# Reading a nanobody interface through its substitutions

The surface this nanobody covers is made of one face of a helix, a short strand and the neighbouring loops. It belongs to a Bacillota protein encoded in hypervariable junctions of pilus gene clusters, and the sequence shown may be a single domain of that protein. Every structure and every change in binding described here is computed, not measured.

Target sequence: MSNLLEYKGYFGTVEFSANDKVLFGKVIGLNSLISFEGESIESLQKDFEAAVDDYLDLCAEKDLEPEKVYRGSFNVRVTPELHKNLVLYSASHSQTLNATVEEAIKHYILHNL

Starting nanobody: EVQLVESGGGVVQPGGSLRLSCAASGFTFSYSIMYWYRQAAGIERELIASIQFGGDAKYVDSVKGRFTISRDNSENTMYLQMNSLRAEDTGLYYCASKERIALGIRPAQTYWGQGTLVTVSS

The predicted pose of the binder on its target:
Amino acid sequence: MSNLLEYKGYFGTVEFSANDKVLFGKVIGLNSLISFEGESIESLQKDFEAAVDDYLDLCAEKDLEPEKVYRGSFNVRVTPELHKNLVLYSASHSQTLNATVEEAIKHYILHNL
Amino acid sequence: EVQLVESGGGVVQPGGSLRLSCAASGFTFSYSIMYWYRQAAGIERELIASIQFGGDAKYVDSVKGRFTISRDNSENTMYLQMNSLRAEDTGLYYCASKERIALGIRPAQTYWGQGTLVTVSS
């Protein structure tokens, strides 16, 4: 498992600044910036949780929906040959490219868990 | 428009006290990290104290035990209580603010005040 903090479905990085002698990080997978820091692992975890809670409170104050880490949309780059084969498979099975990719990902993840 | 306005500077004798204020507007103060910097003549601006969103404060060694940083989120104001002042504390004192939360696809901003002069002389 990676060196990520987790709280309420959000994940935060853990980094060290030798110049400032502080642990720090930010939430990944969002457009918004949510940063946190601490002088120990314990204080870093506490600040991470507080930063996520503050983000959620700010969203509520602004009547904005909090960003979700997993939106179901992401960008990938594949070989031109694979791209062609995905298009041909989708057409021959009367389904969208997105549906073909989603089905393939589901099968891969299910068989490799 | 974002504004940080320092006040409370002045002339004081060694061993005296001053209380600086930094009034903030135009951004969400309660979600920002607040800082005090100072700049003596001919020297680069140096960080002297910081205060986190939840009130945790940090100080450089030269001011530790003499200066106290605090914040009042309801009044959007940060303070620096300076006691036992020394001649080397003379300089321009700046407040600064760094956002820890910036909604959407924009970089977090750092905002600066214009400074308030503190002179410690006998």
């Amino acid at each position: 498992m990676s060196n990520l903090l987790e709280y309420k479905g959000y994940f935060g990085t853990v980094e060290f600044s030798a110049n400032d002698k502080v642990l720090f990080g930010k939430v990944i997978g969002l457009n918004s910036l949510i940063s946190f820091e601490g002088e120990s692992i314990e204080s870093l975890q506490k600040d991470f949780e507080a930063a996520v809670d503050d983000y959620l409170d700010l969203c509520a104050e602004k009547d904005l929906e909090p960003e979700k880490v997993y939106r179901g949309s992401f960008n990938v780059r594949v070989t031109p040959e694979l791209h062609k084969n995905l298009v041909l498979y989708s057409a021959s099975h009367s389904q969208t490219l997105n549906a073909t990719v989603e089905e393939a990902i589901k099968h891969y993840i299910l068989h490799n868990l | 428009e974002v504004q940080l306005v320092e006040s409370g500077g002045g002339v004081v004798q060694p061993g005296g006290s001053l209380r600086l204020s930094c009034a903030a507007s135009g951004f969400t103060f309660s979600y920002s990290i607040m800082y005090w910097y100072r700049q003596a003549a001919g020297i680069e601006r140096e960080l002297i104290a910081s205060i986190q969103f939840g009130g945790d404060a940090k100080y450089v060694d030269s001011v530790k035990g003499r200066f106290t940083i605090s914040r009042d989120n309801s009044e959007n104001t940060m303070y620096l209580q300076m006691n036992s002042l020394r001649a080397e504390d003379t300089g321009l004192y700046y407040c600064a603010s760094k956002e820890r939360i910036a909604l959407g696809i924009r970089p977090a901003q750092t905002y600066w005040g214009q400074g308030t002069l503190v002179t410690v002389s006998s």

Residues are numbered sequentially along each chain, without an antibody numbering scheme. Every substitution is in the binder, and each variant is compared with its parent, the best design up to that point.

## Variant 1

Is there any binding benefit from Arg100→Pro/Leu103→Arg? None: the pair is a predicted liability. Both positions lie in CDR3, but neither parent nor variant can be placed reliably on the target, so contacts cannot explain the result. The starting design remains the parent.

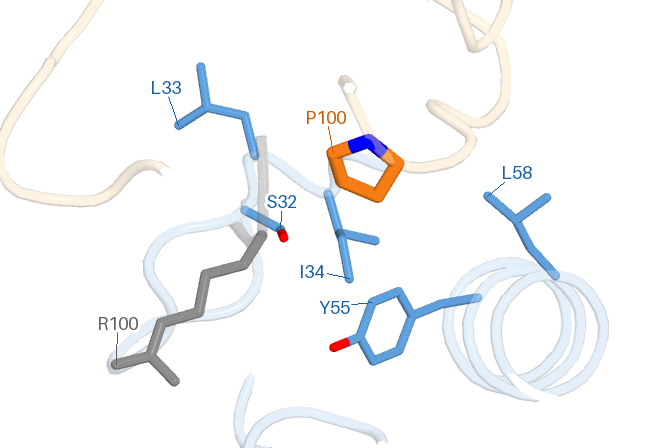
Arg100→Pro, with the parent overlaid on the variant's pose, shows the old side chain in gray, the new one in orange and target residues including Leu33, Ile34 and Tyr55 in blue. Here and below, any dashes link polar atoms that lie close in one sampled model; only those that persist from model to model count as bonds in the text.

## Variant 2

Does Phe53→Arg/Leu103→Tyr reduce the binder's affinity for the target? No, predicted affinity increases, and the nanobody now settles into a well-defined position. In CDR2, Arg53 lies against target Asp54 and forms a salt bridge with it. In CDR3, Tyr103 nestles among target Tyr55, Cys59, Leu64 and Glu67 and hydrogen-bonds to the backbone of Glu65.

A positive charge plausibly suits the acidic helix, while tyrosine offers both a ring for packing and a polar tip. Neither substitution can be credited alone, and both are carried forward.

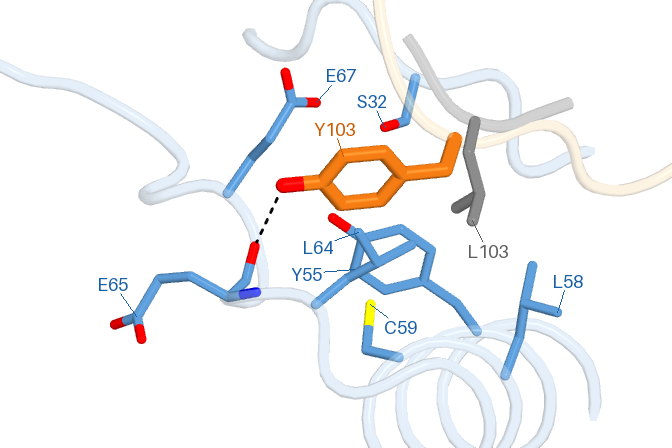
Leu103→Tyr is shown among target Tyr55, Cys59, Leu64, Glu65 and Glu67.

## Variant 3

In what direction, if any, would Ile101→Leu move binding? Downward, by prediction. In the parent, this CDR3 isoleucine fits between target Ile34 and the helix residues Ala51, Asp54 and Tyr55. With leucine, the binder's placement becomes uncertain. The two side chains are equal in size and similarly hydrophobic, which suggests that the site is sensitive to where the chain branches. Ile101 stays.

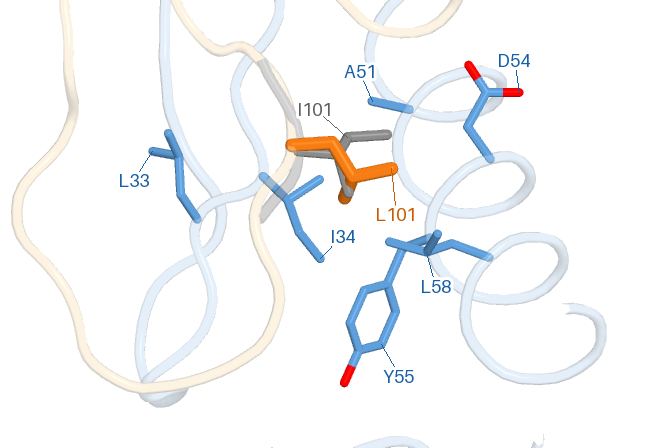
Ile101→Leu is shown beside target Ile34, Ala51, Asp54 and Tyr55.

## Variant 4

Would Tyr103→Glu/Gly104→Ser help or hurt the interaction? It is predicted to hurt badly. The parent's Tyr103 rests where the target helix runs into a loop, and the backbone of Gly104 hydrogen-bonds to target Ser32. The variant has no dependable bound arrangement. Glutamate removes the ring and could bring a negative charge near target Glu67, though this pair cannot separate its effect from that of serine. Neither is kept.

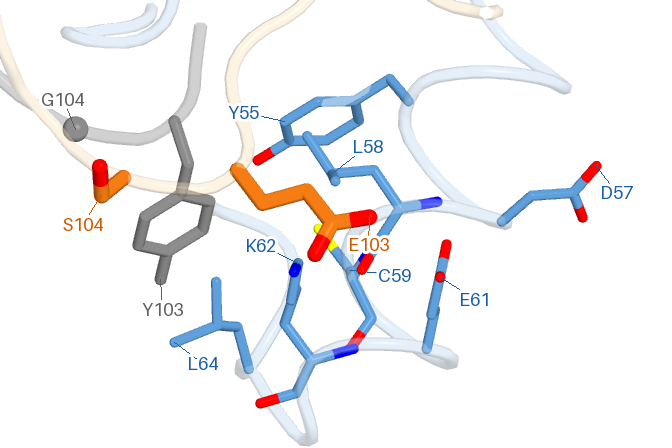
Tyr103→Glu/Gly104→Ser is overlaid on the parent's pose near target Tyr55, Leu58, Cys59 and Leu64.

## Variant 5

Does Thr28→Asp/Ile105→Pro bring any binding benefit? Yes, a predicted benefit. In CDR1, Thr28 only grazes target Leu58 and Lys62, whereas Asp28 forms a salt bridge with that lysine. In CDR3, Pro105 rests on target Asn31, as isoleucine does in the parent.

Other contacts shift too. Binder Tyr31 gains packing against target Asp57 and a hydrogen bond to Glu61. Binder Gln52 loses its hydrogen bond to target Glu37, and binder Arg53 its packing against target Asp54. The gain may come from the new charge pair, from proline stiffening the loop, or from both. This variant becomes the parent.

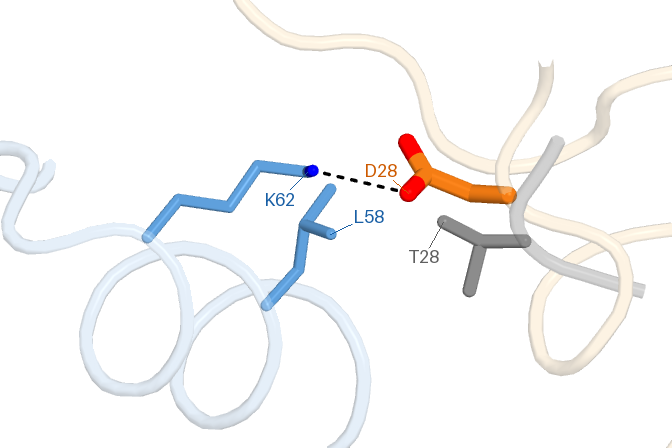
Thr28→Asp is shown with target Leu58 and Lys62.

## Variant 6

Does Tyr31→Arg lower affinity for the target? Yes, computed affinity falls sharply. The CDR1 tyrosine lies across target Asp54, Asp57 and Leu58 while hydrogen-bonding to Glu61. Arginine makes a salt bridge with Glu61 but gives up that packing, and the bridge from binder Asp28 to target Lys62 disappears. Even on an acidic helix, an opposite charge seems a poor exchange for a well-seated ring. The parent keeps Tyr31.

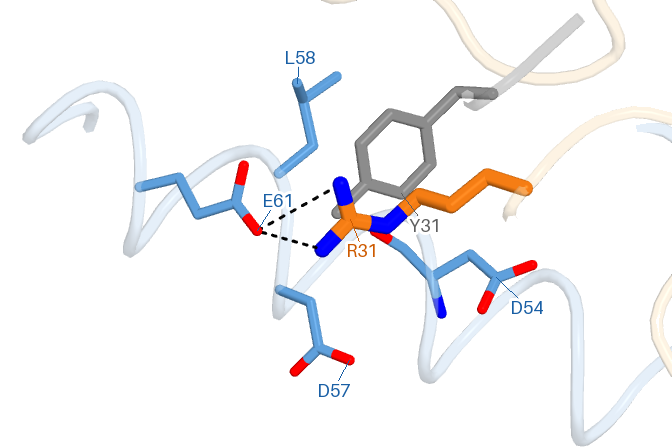
Tyr31→Arg is shown against target Asp54, Asp57, Leu58 and Glu61.

## Variant 7

Which way, if at all, would Ile101→Trp shift binding? Steeply downward in the prediction. Isoleucine's fit against target Ile34, Ala51, Asp54 and Tyr55 gives way to a complex that cannot be modelled with confidence. Tryptophan is probably too bulky, and since leucine also fares worse, the site appears to need a particular shape as well as hydrophobicity. Ile101 is retained.

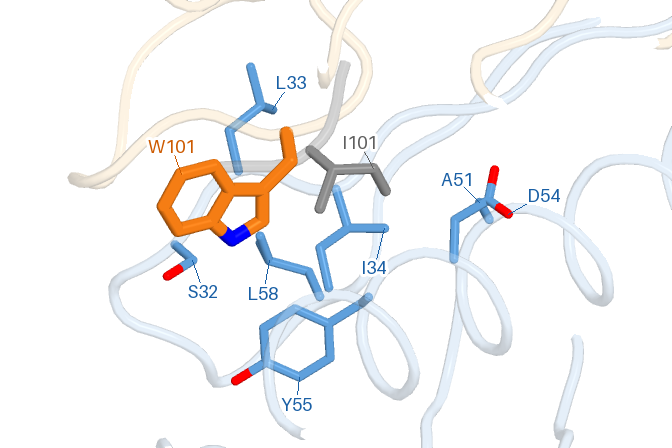
Ile101→Trp is shown among target Ile34, Ala51, Asp54, Tyr55 and Leu58.

## Variant 8

Would Gly104→Ser on its own help or hurt? It hurts modelled binding severely. Glycine's backbone hydrogen bond to target Ser32 is lost, and serine merely brushes target Asn31, Ser32 and Leu33. Glycine allows tight approaches and backbone angles that other residues resist, and CDR3 may need that freedom here. Serine could therefore account for much of the loss in variant 4, though this does not clear the glutamate. Gly104 stays.

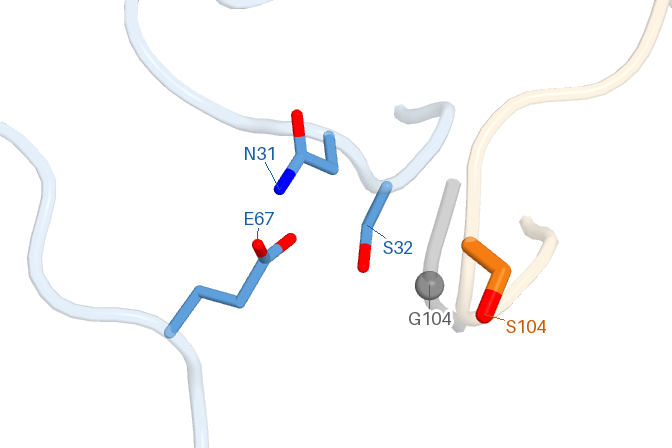
Gly104→Ser is shown near target Asn31, Ser32 and Glu67.

## Variant 9

Is anything gained in binding from Tyr31→Asn? No, it is a large predicted liability. Asparagine makes only glancing contact with target Asp54, replacing neither tyrosine's packing along the helix nor its hydrogen bond to target Glu61. Binder Asp28 also loses its bridge to target Lys62, and binder Ile101 its packing against target Ile34. As with arginine, a polar group seems unable to stand in for the ring, and the parent is unchanged.

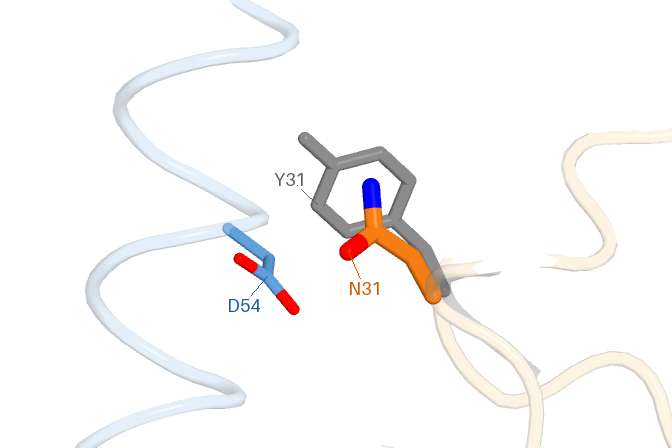
Tyr31→Asn is shown beside target Asp54, with the parent overlaid on the variant's pose.

## Variant 10

Does Ala102→Val weaken the binder's hold on the target? No, predicted affinity rises. Both residues make a backbone-to-backbone hydrogen bond with target Leu33, but valine also presses against that leucine. The added hydrophobic contact in CDR3, perhaps aided by valine's preference for an extended backbone, seems to outweigh the loss of packing between binder Ile101 and target Ile34. Val102 is carried forward.

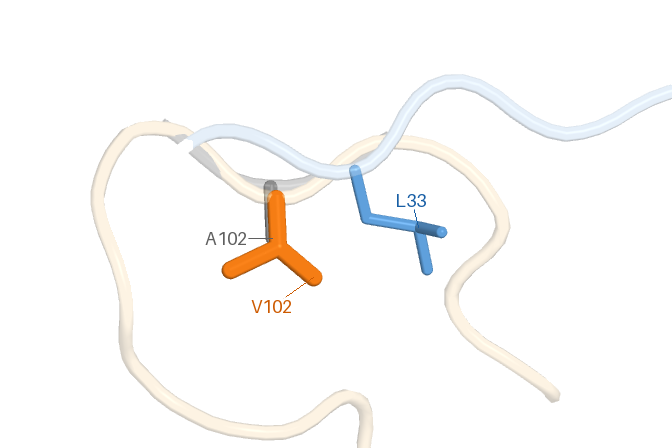
Ala102→Val is shown next to target Leu33.

## Variant 11

In what direction would Arg100→His/Tyr103→Glu move binding, if any? Far downward, as computed, and no reliable pose remains. In the parent, Arg100 hydrogen-bonds through its backbone to Ser35 on the target strand, lies against target Ala51 and forms salt bridges with Asp47 and Asp54.

Histidine is shorter and mostly neutral, so it is unlikely to span those aspartates. Glutamate, meanwhile, removes the ring that sits against target Tyr55, Cys59 and Leu64. Either change could be costly, and both are dropped.

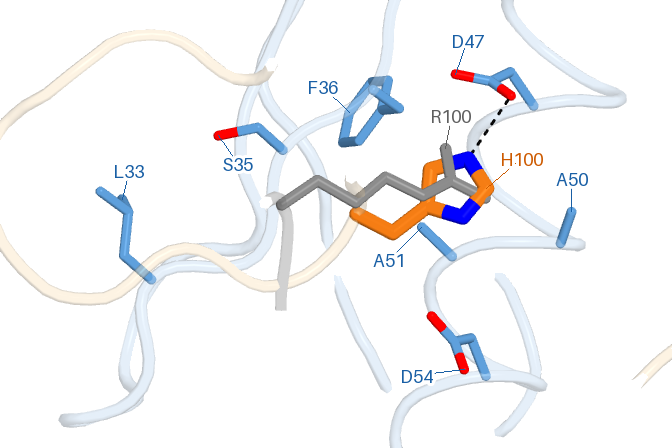
Arg100→His is shown with target Ser35, Asp47, Ala51 and Asp54.

## Variant 12

Would Asp28→Phe/Tyr31→Phe help or hurt the interaction? The pair is expected to hurt. Phe28 lies against target Leu58 and Lys62 but cannot form aspartate's salt bridge. Phe31 keeps contact with target Asp54 and Leu58 while losing Asp57 and the hydrogen bond to Glu61. CDR1 apparently benefits from polar contacts alongside packing, although the cost cannot be assigned to one position. The parent stands.

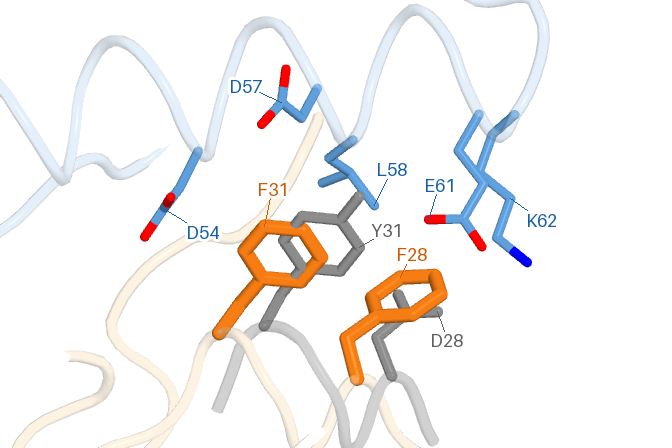
Asp28→Phe/Tyr31→Phe is shown along target Asp54, Asp57, Leu58, Glu61 and Lys62.

## Variant 13

Is there a binding advantage to Asp28→Arg/Arg53→Tyr? None: predicted binding is weaker. Residue 28 leaves target Lys62 and, as arginine, forms salt bridges with Asp54, Asp57 and Glu61. Tyr53 trades the bridge to target Asp54 for packing and a hydrogen bond with Asp47.

Binder Ile33 and Ile101 gain contact with target Glu37 and Ile34, respectively, but binder Tyr31 loses its grip on target Asp57, Leu58 and Glu61. Arg28 may be competing with Tyr31 for the same stretch of helix, and losing Arg53 may also matter. Neither substitution is kept.

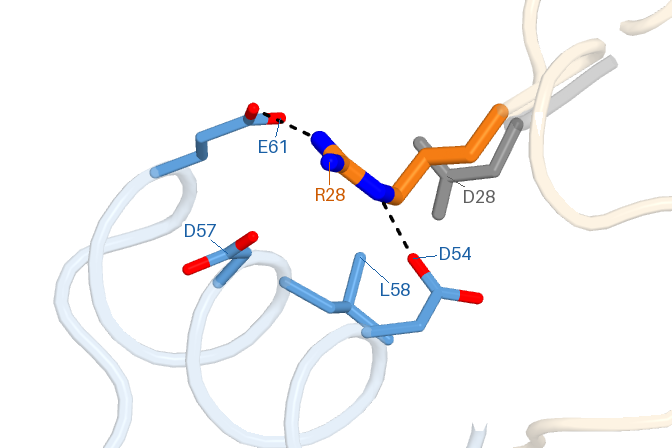
Asp28→Arg is shown near target Asp54, Asp57, Leu58 and Glu61, with the parent overlaid on the variant's pose.

## Variant 14

Does Ala108→Tyr reduce affinity? Yes, modelled affinity drops greatly. This CDR3 alanine scarcely reaches target Leu33, whereas tyrosine packs against it. Binder Tyr31 gains a hydrogen bond to the backbone of target Leu58 and loses packing with Asp57, while binder Ile101 regains target Ile34. These contacts do not explain so large a loss. Ala108 stays.

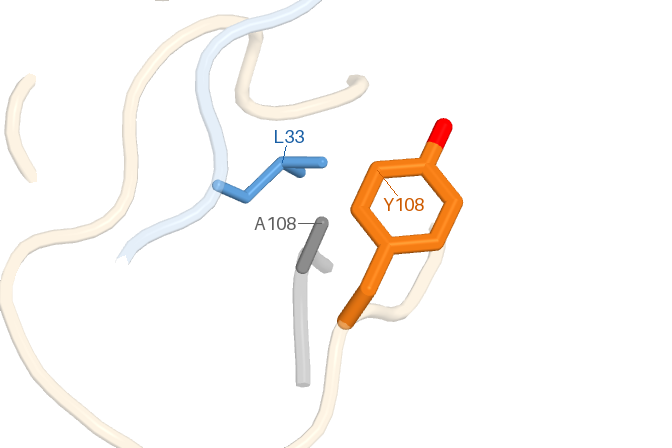
Ala108→Tyr is shown beside target Leu33.

## Variant 15

Where, if anywhere, would Lys58→Ser/Tyr103→Leu take binding? Downward, according to the prediction. In CDR2, Lys58 lightly touches target Glu39, while serine makes no lasting contact. Leu103 sits against target Tyr55 and Leu58, giving up tyrosine's contacts with Cys59, Leu64, Glu65 and Glu67. Binder Gln52 gains a hydrogen bond to target Asp47, and binder Ile101 loses packing with target Ala51. The pair alone cannot show which substitution is responsible, and the parent is retained.

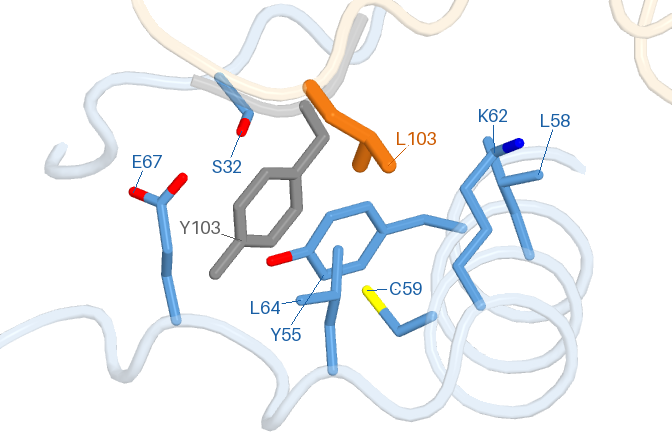
Tyr103→Leu is shown among target Tyr55, Leu58, Cys59 and Leu64.

## Variant 16

Would Tyr103→Leu alone help or hurt? Neither, really: predicted binding is about the same. Leucine again exchanges tyrosine's reach into the target loop for contact with target Tyr55 and Leu58, and binder Ile101 again loses target Ala51. Hydrophobic packing thus seems sufficient at position 103. The comparison also points to Lys58→Ser as the likely cost in variant 15, perhaps because it removes a positive charge near target Glu39. The parent keeps Tyr103.

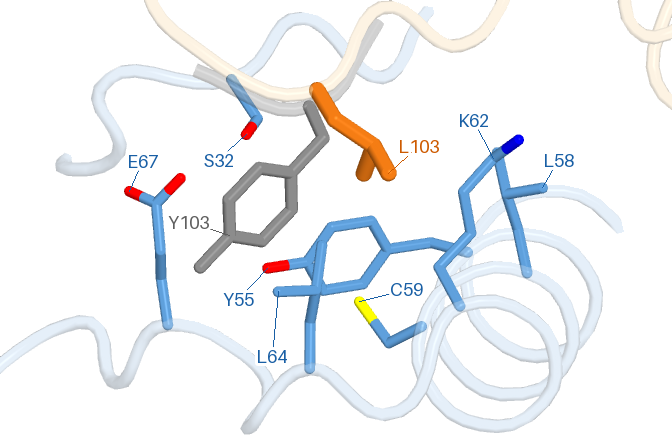
Tyr103→Leu is shown with target Tyr55, Leu58, Cys59, Leu64 and Glu67.

## Variant 17

Is there any binding benefit from Gln52→Lys? Yes, the computed interaction improves. The CDR2 glutamine only skims target Asp47, whereas lysine lies against it and forms a salt bridge. A longer, positively charged side chain plausibly suits this acidic part of the helix. Lys52 is carried forward.

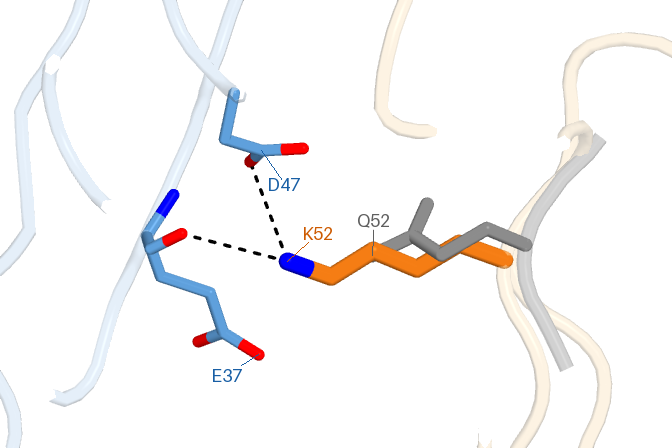
Gln52→Lys is shown near target Glu37 and Asp47.

## The resulting design

Variant 17 is the best design overall, with far better predicted binding than the start. It carries Thr28→Asp/Gln52→Lys/Phe53→Arg/Ala102→Val/Leu103→Tyr/Ile105→Pro, and its interface is modelled with confidence.

Final nanobody: EVQLVESGGGVVQPGGSLRLSCAASGFDFSYSIMYWYRQAAGIERELIASIKRGGDAKYVDSVKGRFTISRDNSENTMYLQMNSLRAEDTGLYYCASKERIVYGPRPAQTYWGQGTLVTVSS

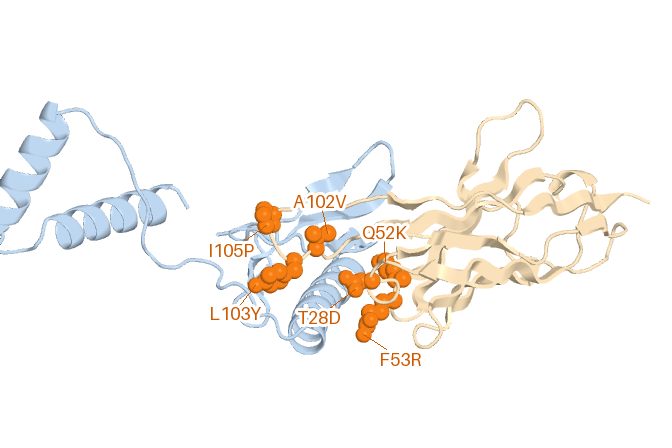
The whole final complex shows the target in pale blue and the binder in pale orange, with side chains that differ from the start as orange spheres.

## What this target wants from a binder

The predictions favor a CDR3 whose backbone hydrogen-bonds to target Ser32, Leu33 and Ser35. Along that loop they favor arginine at binder position 100 to reach target Asp47 and Asp54, isoleucine at 101 against the helix, and valine at 102 against target Leu33. Position 103 accepts tyrosine or leucine, and 104 does better as glycine. Pro105 fits against target Asn31, though its separate contribution is unknown.

In CDR2 they favor positive charges: in the final model, binder Lys52, Arg53 and Lys58 pair with target Asp47, Asp54 and Glu39, respectively. In CDR1 they favor Tyr31 lying along the helix and hydrogen-bonding to target Glu61, with Asp28 facing target Lys62.

The predictions argue against reshaping binder Ile101, putting serine at 104, replacing the Tyr31 ring with arginine or asparagine, and enlarging Ala108 to tyrosine. Replacing Arg100 or placing glutamate at 103 also looks unfavorable, although those changes appear only in pairs. A new contact seems most useful when it leaves the packing of Tyr31 and the fit of CDR3 largely intact.